# Design review: a minibinder against a Runella response regulator

The target was a response regulator from Runella.

Target sequence: MKNEKVNIFYIDDDADDRMLFEEALAEVDKSIALTALEDADELLYILDNPPPVPYLIFVDLNMPRKNGYQLLKEIKSNQSFRRFPVLILTTSAEEEAIENARLLGANAFITKPSNFASLKAILNKCLKLDWNIASPHGFVIGAN

Starting binder sequence: SPNLSEEEKEEFRERIERAFKKALKLFGLEEAEEKIDFQKLYEESIENYDYDKFVSDLLEAIRELLQ

Structure prediction before any mutation:
């Protein structure tokens, strides 16, 4: 029960983005475990079969078969999973995408940054926030 | 903050009505609209002009309908 390792989940079908996320997270804090997945149903299976249990779930919206909106909806509709913070990390920056994610219950919306330093800054910011507090931050999170 | 003008209250109401209908559509619950007490959600969120509170309370109500 004590000394539990922080586990971050990241779901994105893009292998380059998964690799960059892993590298950035390791530079922010090497003690954090990462579960990087390419498929939404694989994530749902792991959530239903712990351990590991996520501290935060980062979700890309643009995925084949079951996209990030559908995954978000399934997580937030499930009594066992809705407690996990879901942070959207995606290339989209349109107002409609942001509002749809908000109304489906996402805890934050992040547009993928254009450089590695900004990705590290965003991850560091997310790890410092208290996700147990209602509205502890603005919904959209940026590097700055 | 608790002393919003009538114009500010109307703008807020319009915003949350749009959010309410959109959320129901996203969850496929358009036919269940009457099962959620919109007036109560409005009254509790308008005190602080708090859109995030409205959305949070709405999502809790939706989750109860979904079980």
């Amino acid at each position: 029960m004590k000394n539990e390792k922080v586990n971050i989940f990241y779901i994105d079908d893009d292998a380059d983005d998964r690799m960059l996320f892993e590298e950035a997270l390791a530079e922010v804090d090497k003690s954090i475990a990462l579960t990087a997945l390419e498929d939404a149903d694989e994530l749902l299976y792991i959530l239903d079969n712990p351990p590991p249990v996520p501290y935060l779930i980062f979700v890309d919206l643009n995925m084949p078969r079951k996209n990030g909106y559908q995954l978000l909806k399934e997580i937030k509709s499930n009594q066992s999973f809705r407690r996990f913070p879901v942070l959207i990390l995606t290339t989209s920056a349109e107002e409609e995408a942001i509002e749809n994610a908000r109304l489906l219950g996402a805890n934050a919306f992040i547009t993928k940054p254009s450089n590695f330093a900004s990705l590290k800054a965003i991850l560091n910011k997310c790890l410092k926030l208290d996700w147990n507090i209602a509205s502890p931050h603005g919904f959209v999170i940026g590097a700055n | 903050s608790p002393n919003l003008s009538e114009e500010e209250k109307e703008e807020f109401r319009e915003r949350i009505e749009r959010a309410f209908k959109k959320a129901l559509k996203l969850f496929g619950l358009e036919e269940a609209e009457e099962k959620i007490d919109f007036q109560k959600l409005y009254e509790e969120s308008i005190e602080n002009y708090d859109y995030d509170k409205f959305v949070s309370d709405l999502l809790e109500a939706i989750r109860e309908l979904l079980q």

All structures and binding outcomes described here were computed by a structure prediction model, and none was measured in an experiment.

## Helices 1 and 3 against the target's Glu99 to Gly105 stretch

The first design carried Leu26Lys+Leu59Ala, and its predicted binding moved sharply downward. Leu26, on binder helix 1, had rested against target Leu104 and made a backbone hydrogen bond to target Lys73. Leu59, on binder helix 3, had only grazed target Arg102 through Gly105. The variant could not be placed reliably on the target. A charge beside a hydrophobic patch and a cavity left by alanine were both plausible causes, but the pair did not separate them.

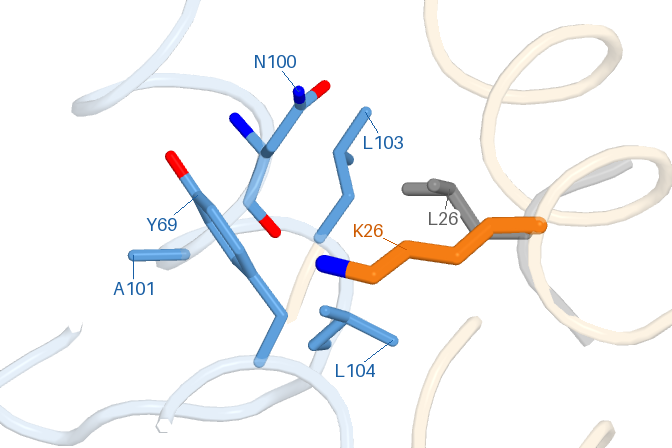
Leu26Lys laid onto the earlier pose near target Asn100, Leu103 and Leu104, with the old side chain gray, the new one orange and target residues blue. Here and below, any dashes link polar atoms that lie close in one sampled model; the discussion ignores those that don't recur across predictions.

Under Tyr51Arg, predicted affinity for the target went far down. Tyr51, on binder helix 3, had hydrogen-bonded to target Glu99 and lain against both that residue and target Arg102. With arginine there, no dependable complex emerged. Arginine might have paired with the glutamate, but it removed the aromatic ring and brought a positive charge close to Arg102, which probably cost more.

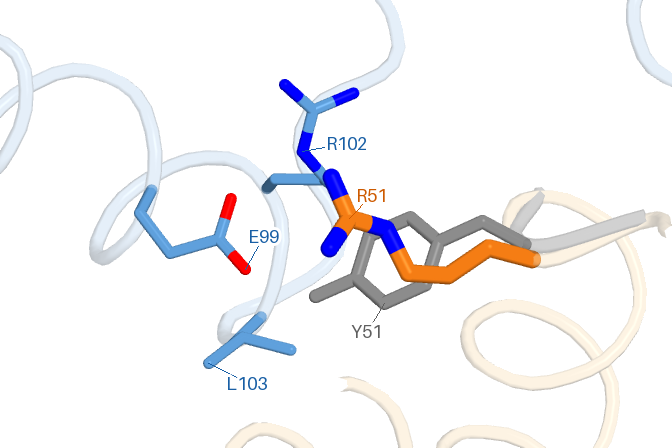
Tyr51Arg laid onto the earlier pose, beside target Glu99, Arg102 and Leu103.

With Leu26Met, modelled binding deteriorated greatly versus the working design, which was still the starting sequence. The contact with target Leu104 gave way to an uncertain placement. Methionine is hydrophobic too, but longer, unbranched and more flexible, so the site appeared to depend on the shape of leucine as well as its nonpolar character.

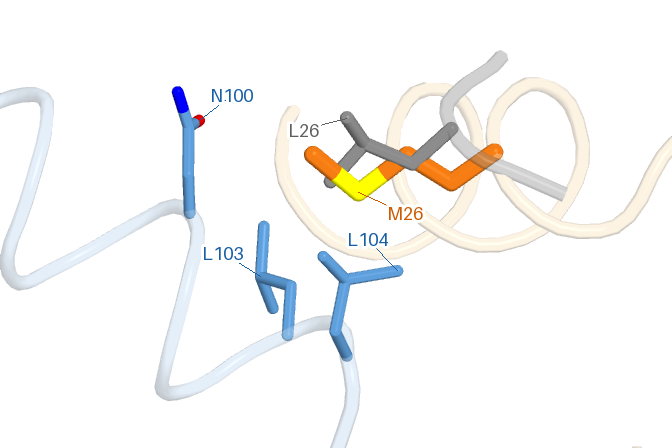
Leu26Met beside target Asn100, Leu103 and Leu104.

Predicted engagement of the target by the Leu59Met variant waned, though less steeply than in the preceding designs. Binder Leu59 had made only glancing contact around target Gly105, yet the methionine version had no well-defined binding mode. So light a contact hardly explained the loss, and the leucine may also have helped hold the binder's helices together.

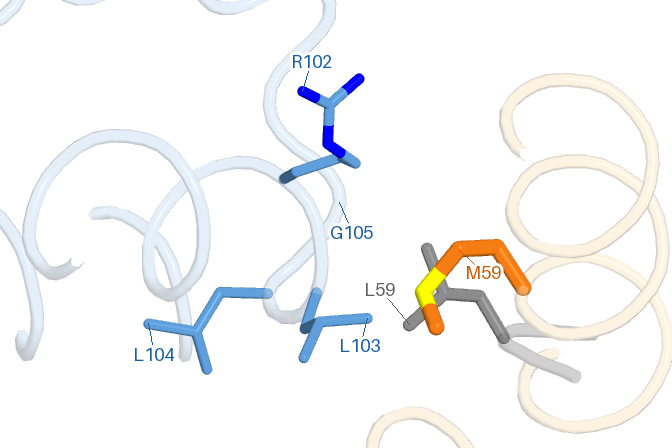
Leu59Met beside target Arg102, Leu103, Leu104 and Gly105.

For Tyr51Lys+Asp52Gln, the direction of computed binding was steeply downward. These substitutions removed the tyrosine that bonded to target Glu99 and the aspartate that formed a salt bridge with target Arg102, and the model found no convincing arrangement for the result. This part of helix 3 became more positive, which probably suited Arg102 poorly, although neither change could be blamed alone.

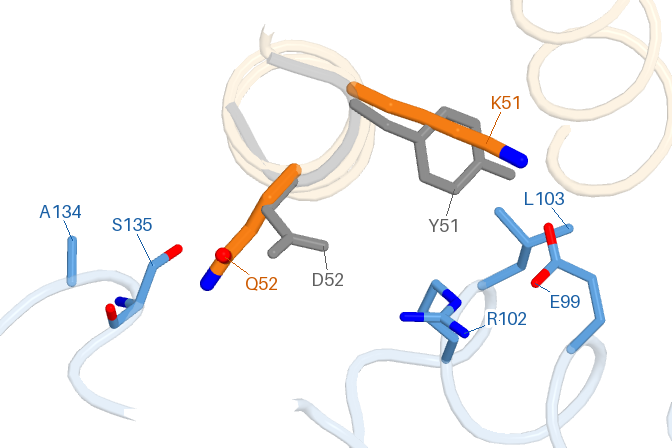
Tyr51Lys+Asp52Gln laid onto the earlier pose, near target Glu99, Arg102, Leu103 and Ser135.

Under Val55Trp, expected affinity held roughly steady. Binder Val55 had sat against target Arg102 and Leu103, whereas the tryptophan hydrogen-bonded to target Asp16 and lay against target Asp16, Met19 and Leu20. The binder had moved to a different pose, perhaps because the large ring did not fit where valine had been. The similar outcome therefore did not show that the original site tolerated tryptophan, and the substitution was not kept.

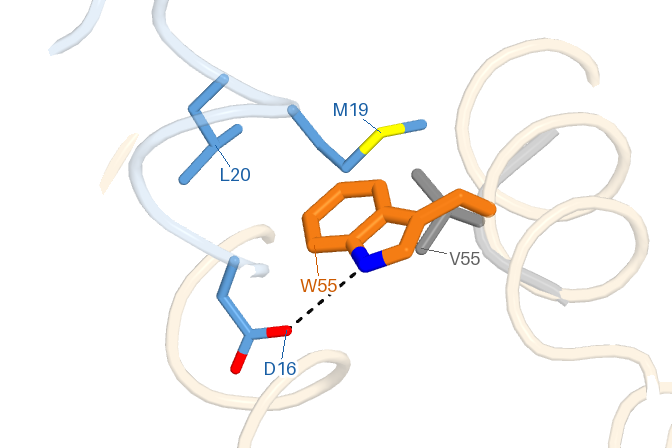
Val55Trp with the old binder laid onto the new pose, beside target Asp16, Met19 and Leu20.

With Lys22Ile+Leu59Phe, predicted binding fell far below that of the working design. Lys22, on binder helix 1, had hydrogen-bonded to target Asn100 and leaned on target Leu103, while binder Leu59 had skirted the same stretch. The variant's position was unresolved. Isoleucine cannot make a side-chain hydrogen bond, and phenylalanine may have crowded its neighbours, so either could have contributed.

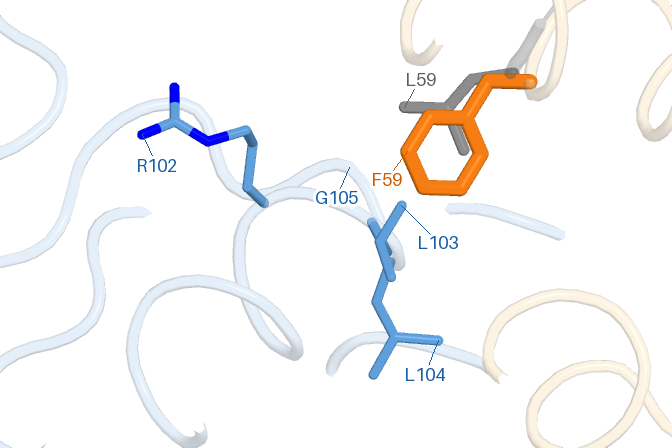
Leu59Phe beside target Arg102, Leu103, Leu104 and Gly105.

Modelled engagement by the Asp52Tyr+Leu59Ser variant weakened severely. The binder lost the carboxylate that had paired with target Arg102, and a small polar residue replaced the leucine near target Gly105. No trustworthy complex remained to inspect. The result was consistent with a need for an acid at position 52, a leucine at position 59, or both.

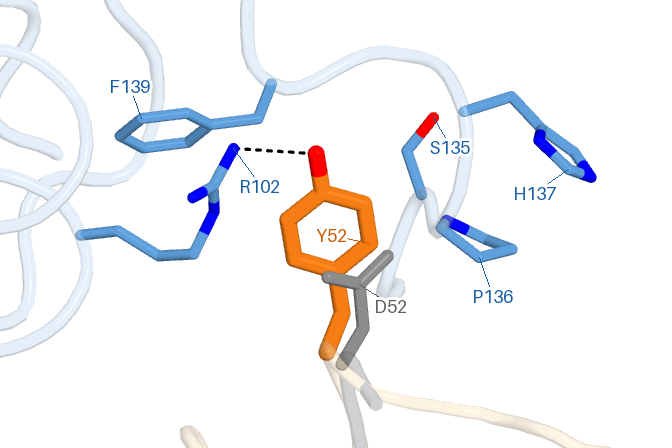
Asp52Tyr with target Arg102, Ser135, Pro136, His137 and Phe139.

Leu26Phe+Glu60Gln sent predicted binding sharply downward. Binder Leu26 had touched target Leu104, whereas Glu60 on binder helix 3 had no lasting contact, and the variant did not dock reliably. Given the methionine result, a poorly fitting ring at position 26 was the likelier cause, though the lost charge could have mattered too.

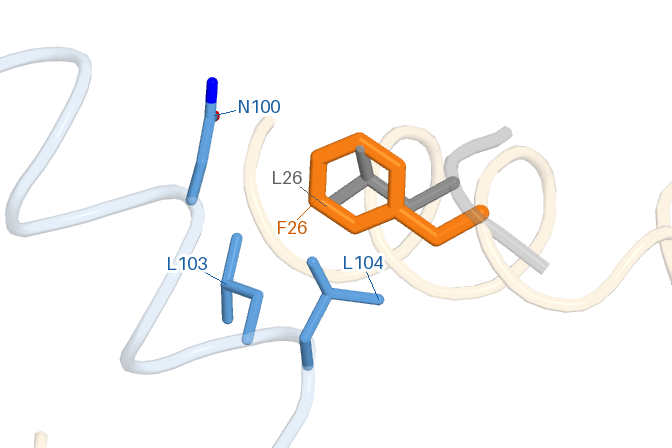
Leu26Phe beside target Asn100, Leu103 and Leu104.

Under Leu26Gln, computed affinity dropped a long way. A polar amide replaced the hydrocarbon that had covered target Leu104, and the binder's placement became uncertain. The backbone hydrogen bond to target Lys73 needs no particular side chain in principle, but it may have relied on leucine to hold helix 1 in position. The starting sequence remained the working design.

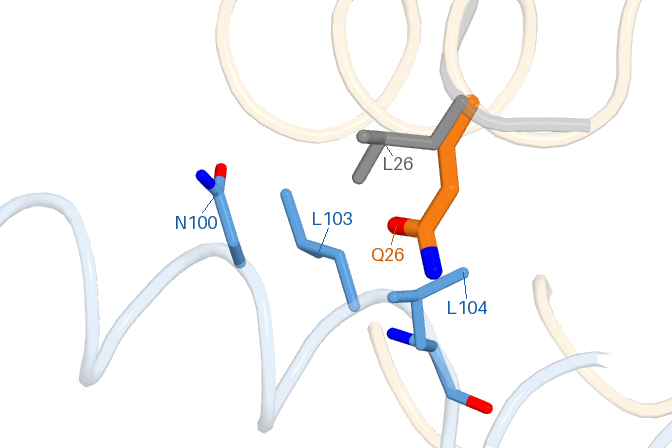
Leu26Gln laid onto the earlier pose, beside target Asn100, Leu103 and Leu104.

## Helix 2

With Ile46Lys, predicted binding improved over the working design. Neither isoleucine nor lysine at this helix 2 position made steady contact with the target, so the contacts did not explain the gain. Lysine might have suited an exposed helical surface better and steadied the fold. The substitution was carried forward.

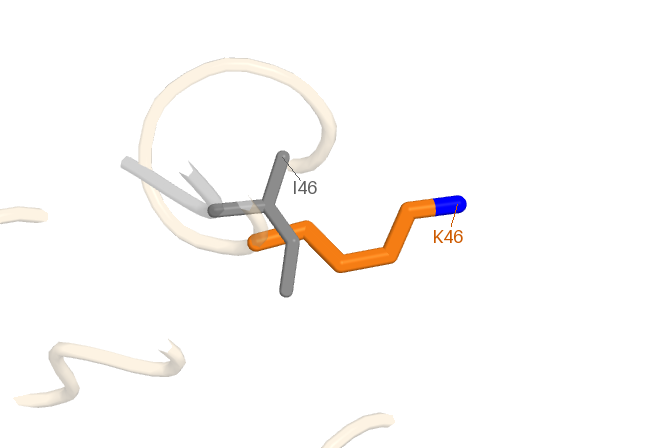
Ile46Lys, with no target residue close enough to be drawn.

## Helices 1 and 3 around target Ser77, Arg82 and Leu103

Expected engagement by the Asp52Phe+Leu66Phe variant waned greatly relative to the new working design. Binder Asp52 had supplied the salt bridge to target Arg102, and Leu66, near the end of binder helix 3, had rested on target Ser77. With both replaced, the model settled on no clear complex. Loss of the charge pair was a reasonable explanation, but extra bulk beside Ser77 could not be excluded.

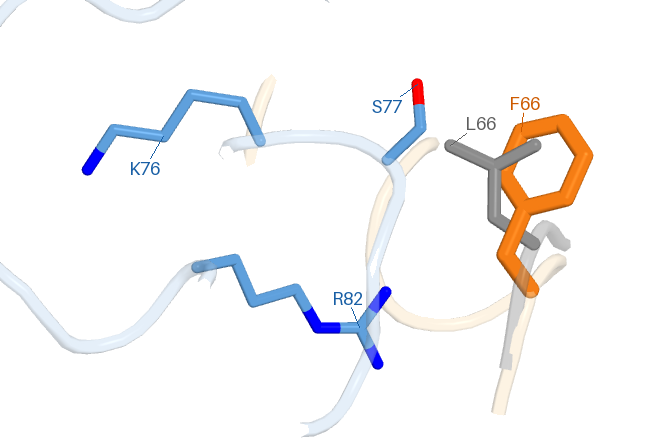
Leu66Phe laid onto the earlier pose, near target Lys76, Ser77 and Arg82.

For Lys22Glu+Leu26Trp, modelled binding turned steeply downward. One substitution reversed the charge of the residue that had bonded to target Asn100, and the other put a bulky indole where leucine had met target Leu104. The variant lacked a credible placement. Tryptophan probably fitted as poorly as the other replacements for Leu26, while the effect of the glutamate remained unknown.

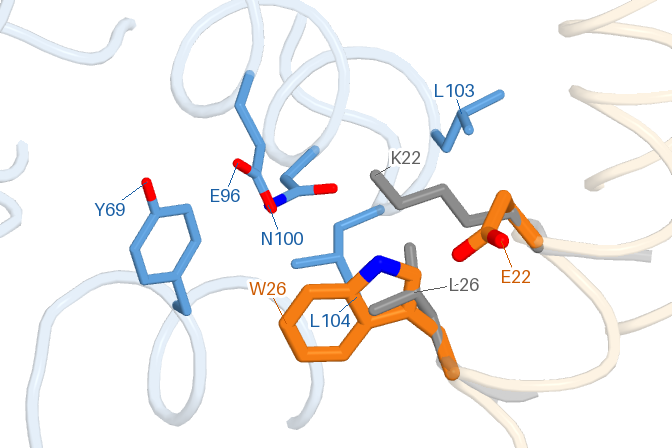
Lys22Glu+Leu26Trp with target Tyr69, Glu96, Asn100, Leu103 and Leu104.

Under Arg63Gln, predicted affinity went far down. In the working design, Arg63 on helix 3 had lain along target Arg82 and made a backbone hydrogen bond with it. With glutamine, the binding mode was no longer defined. Removing a positive charge from beside another was thus not sufficient, and the broad contact surface of arginine may have been what counted.

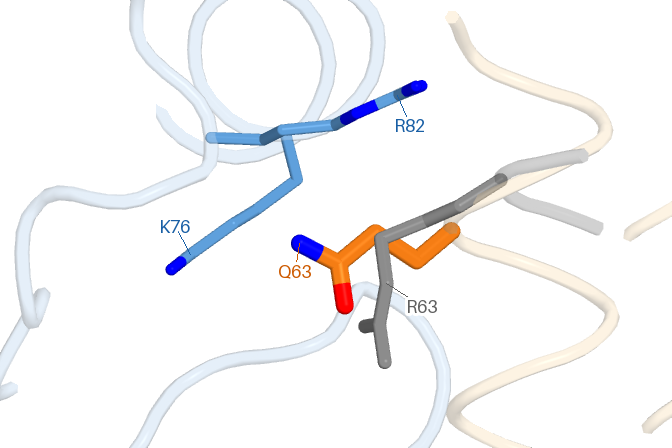
Arg63Gln laid onto the earlier pose, near target Lys76 and Arg82.

With Ala19Phe, computed binding deteriorated severely. Ala19, on binder helix 1, had only brushed target Leu103. A larger hydrophobic group could in principle have extended that contact, but the variant could not be positioned with any certainty, suggesting that there was too little room for a rigid ring.

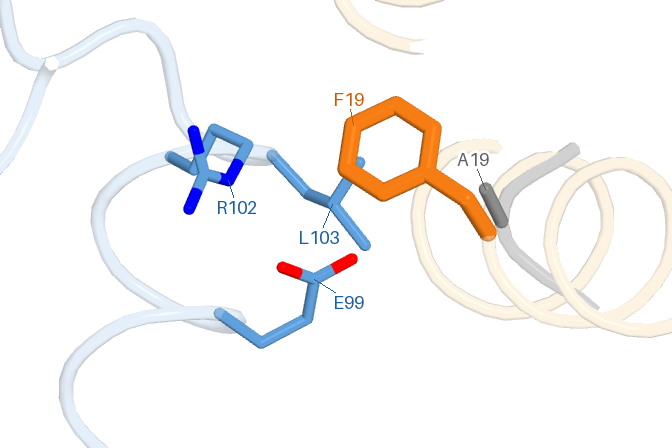
Ala19Phe laid onto the earlier pose, beside target Glu99, Arg102 and Leu103.

Predicted engagement by the Ala19Asn+Phe27Trp variant intensified greatly, and both substitutions joined Ile46Lys in the working design. Binder Asn19 sat against target Glu99 and Leu103, where alanine had scarcely reached. Further along helix 1, Phe27 had contacted only target Leu104 in the previous working design. Trp27 kept that contact, spread across target Lys73, Lys76 and Ser77, and hydrogen-bonded to the backbone of target Leu103.

Elsewhere, binder Arg15 gained a salt bridge with target Glu99, and binder Leu26 reached target Asn100, while binder Lys22 lost its hydrogen bond to that asparagine. An indole offers a wide face for the aliphatic parts of lysines, along with an NH donor that phenylalanine lacks, which could explain its fit. Neither substitution was tested alone, however, so the gain belonged to the pair.

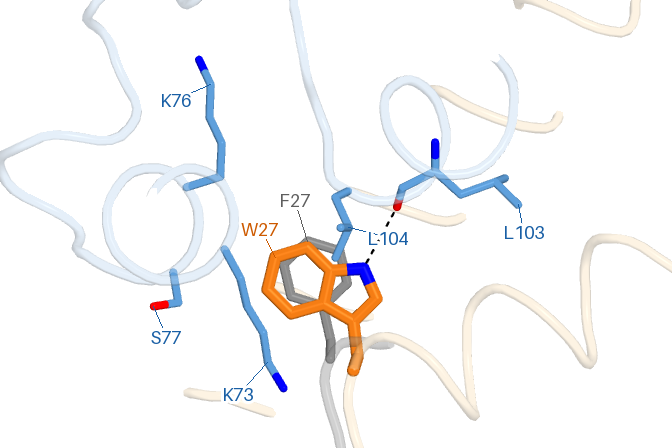
Phe27Trp among target Lys73, Lys76, Ser77, Leu103 and Leu104.

Leu26Val+Asp52Glu took expected binding sharply downward, and the pair was not kept. Binder Val26 retained the backbone hydrogen bond to target Lys73 and the contact with target Leu104, but no longer reached target Asn100 or Leu103. Binder Glu52 lost the salt bridge with target Arg102 and merely skimmed target Ser135, Gly138 and Phe139. Both changes preserved chemical class, so side-chain length appeared to matter at one or both positions.

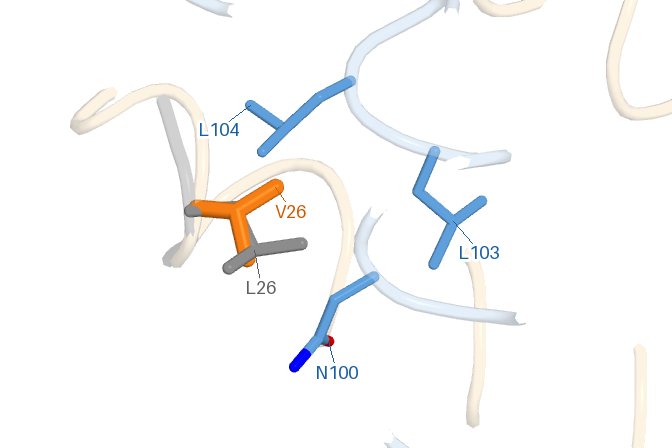
Leu26Val beside target Asn100, Leu103 and Leu104.

Under Arg63Tyr, predicted affinity went up, and the substitution was retained. Binder Arg63 had touched target Arg82 at the price of bringing like charges together. Tyrosine kept that contact and extended it to target Lys76, while binder Leu66 regained its contact with target Ser77. Read alongside the glutamine result, obtained in an earlier working design, this suggested that a neutral residue helped when it also offered a large, flat surface to the basic side chains.

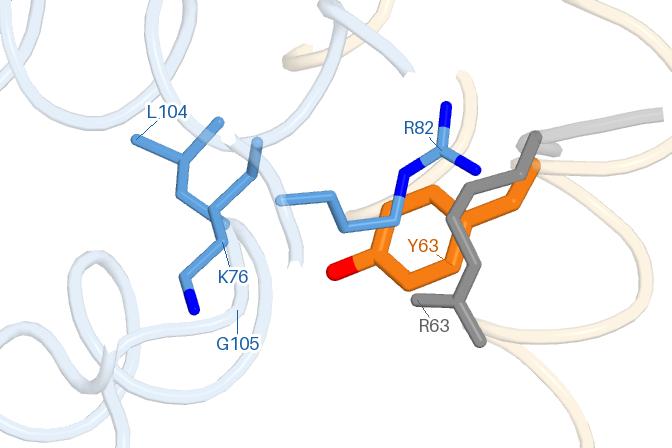
Arg63Tyr with target Lys76, Arg82, Leu104 and Gly105.

## The whole interface

The best design overall was Ala19Asn+Phe27Trp+Ile46Lys+Arg63Tyr. It was predicted to bind far better than the starting sequence, and its interface was modelled with confidence.

Final binder sequence: SPNLSEEEKEEFRERIERNFKKALKLWGLEEAEEKIDFQKLYEESKENYDYDKFVSDLLEAIYELLQ

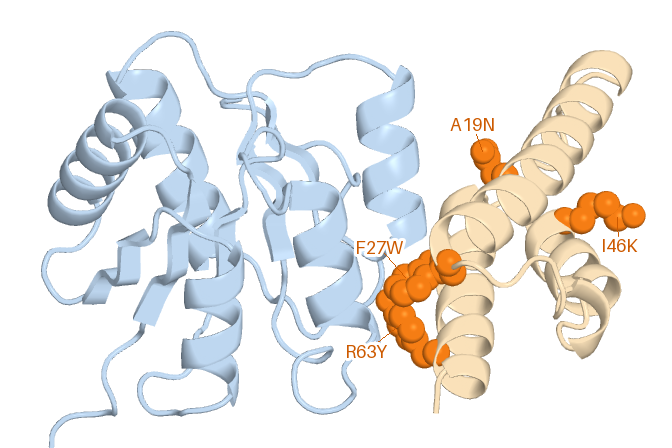
The final complex, with the target pale blue, the binder pale orange and side chains that differ from the start shown as orange spheres.

The predictions favored a closely fitted hydrophobic centre over target Leu103 and Leu104. On binder helix 1, this meant leucine at position 26, supported by Ala23 and the long chain of Lys22, with tryptophan at 27 and a modest polar residue at 19 favored as a pair. On binder helix 3, Val55 covered target Arg102 and Leu103, and Leu59 met target Gly105.

Around that centre, the favored design matched the target's charged groups. Binder Arg15 and Tyr51 engaged target Glu99, and the short acid Asp52 paired with target Arg102. An aromatic residue at binder position 63 lay against target Lys76 and Arg82, with binder Leu66 on target Ser77. Lysine was also preferred at position 46, away from the interface.

The single substitutions argued against methionine or glutamine at 26, arginine at 51, methionine at 59, glutamine at 63 and phenylalanine at 19, while tryptophan at 55 moved the binder without benefit. Every design that replaced Asp52 or Lys22 also lost predicted binding, although each carried a second change. Where a side chain already fitted closely, the predictions favored keeping its exact shape over even a chemically similar replacement.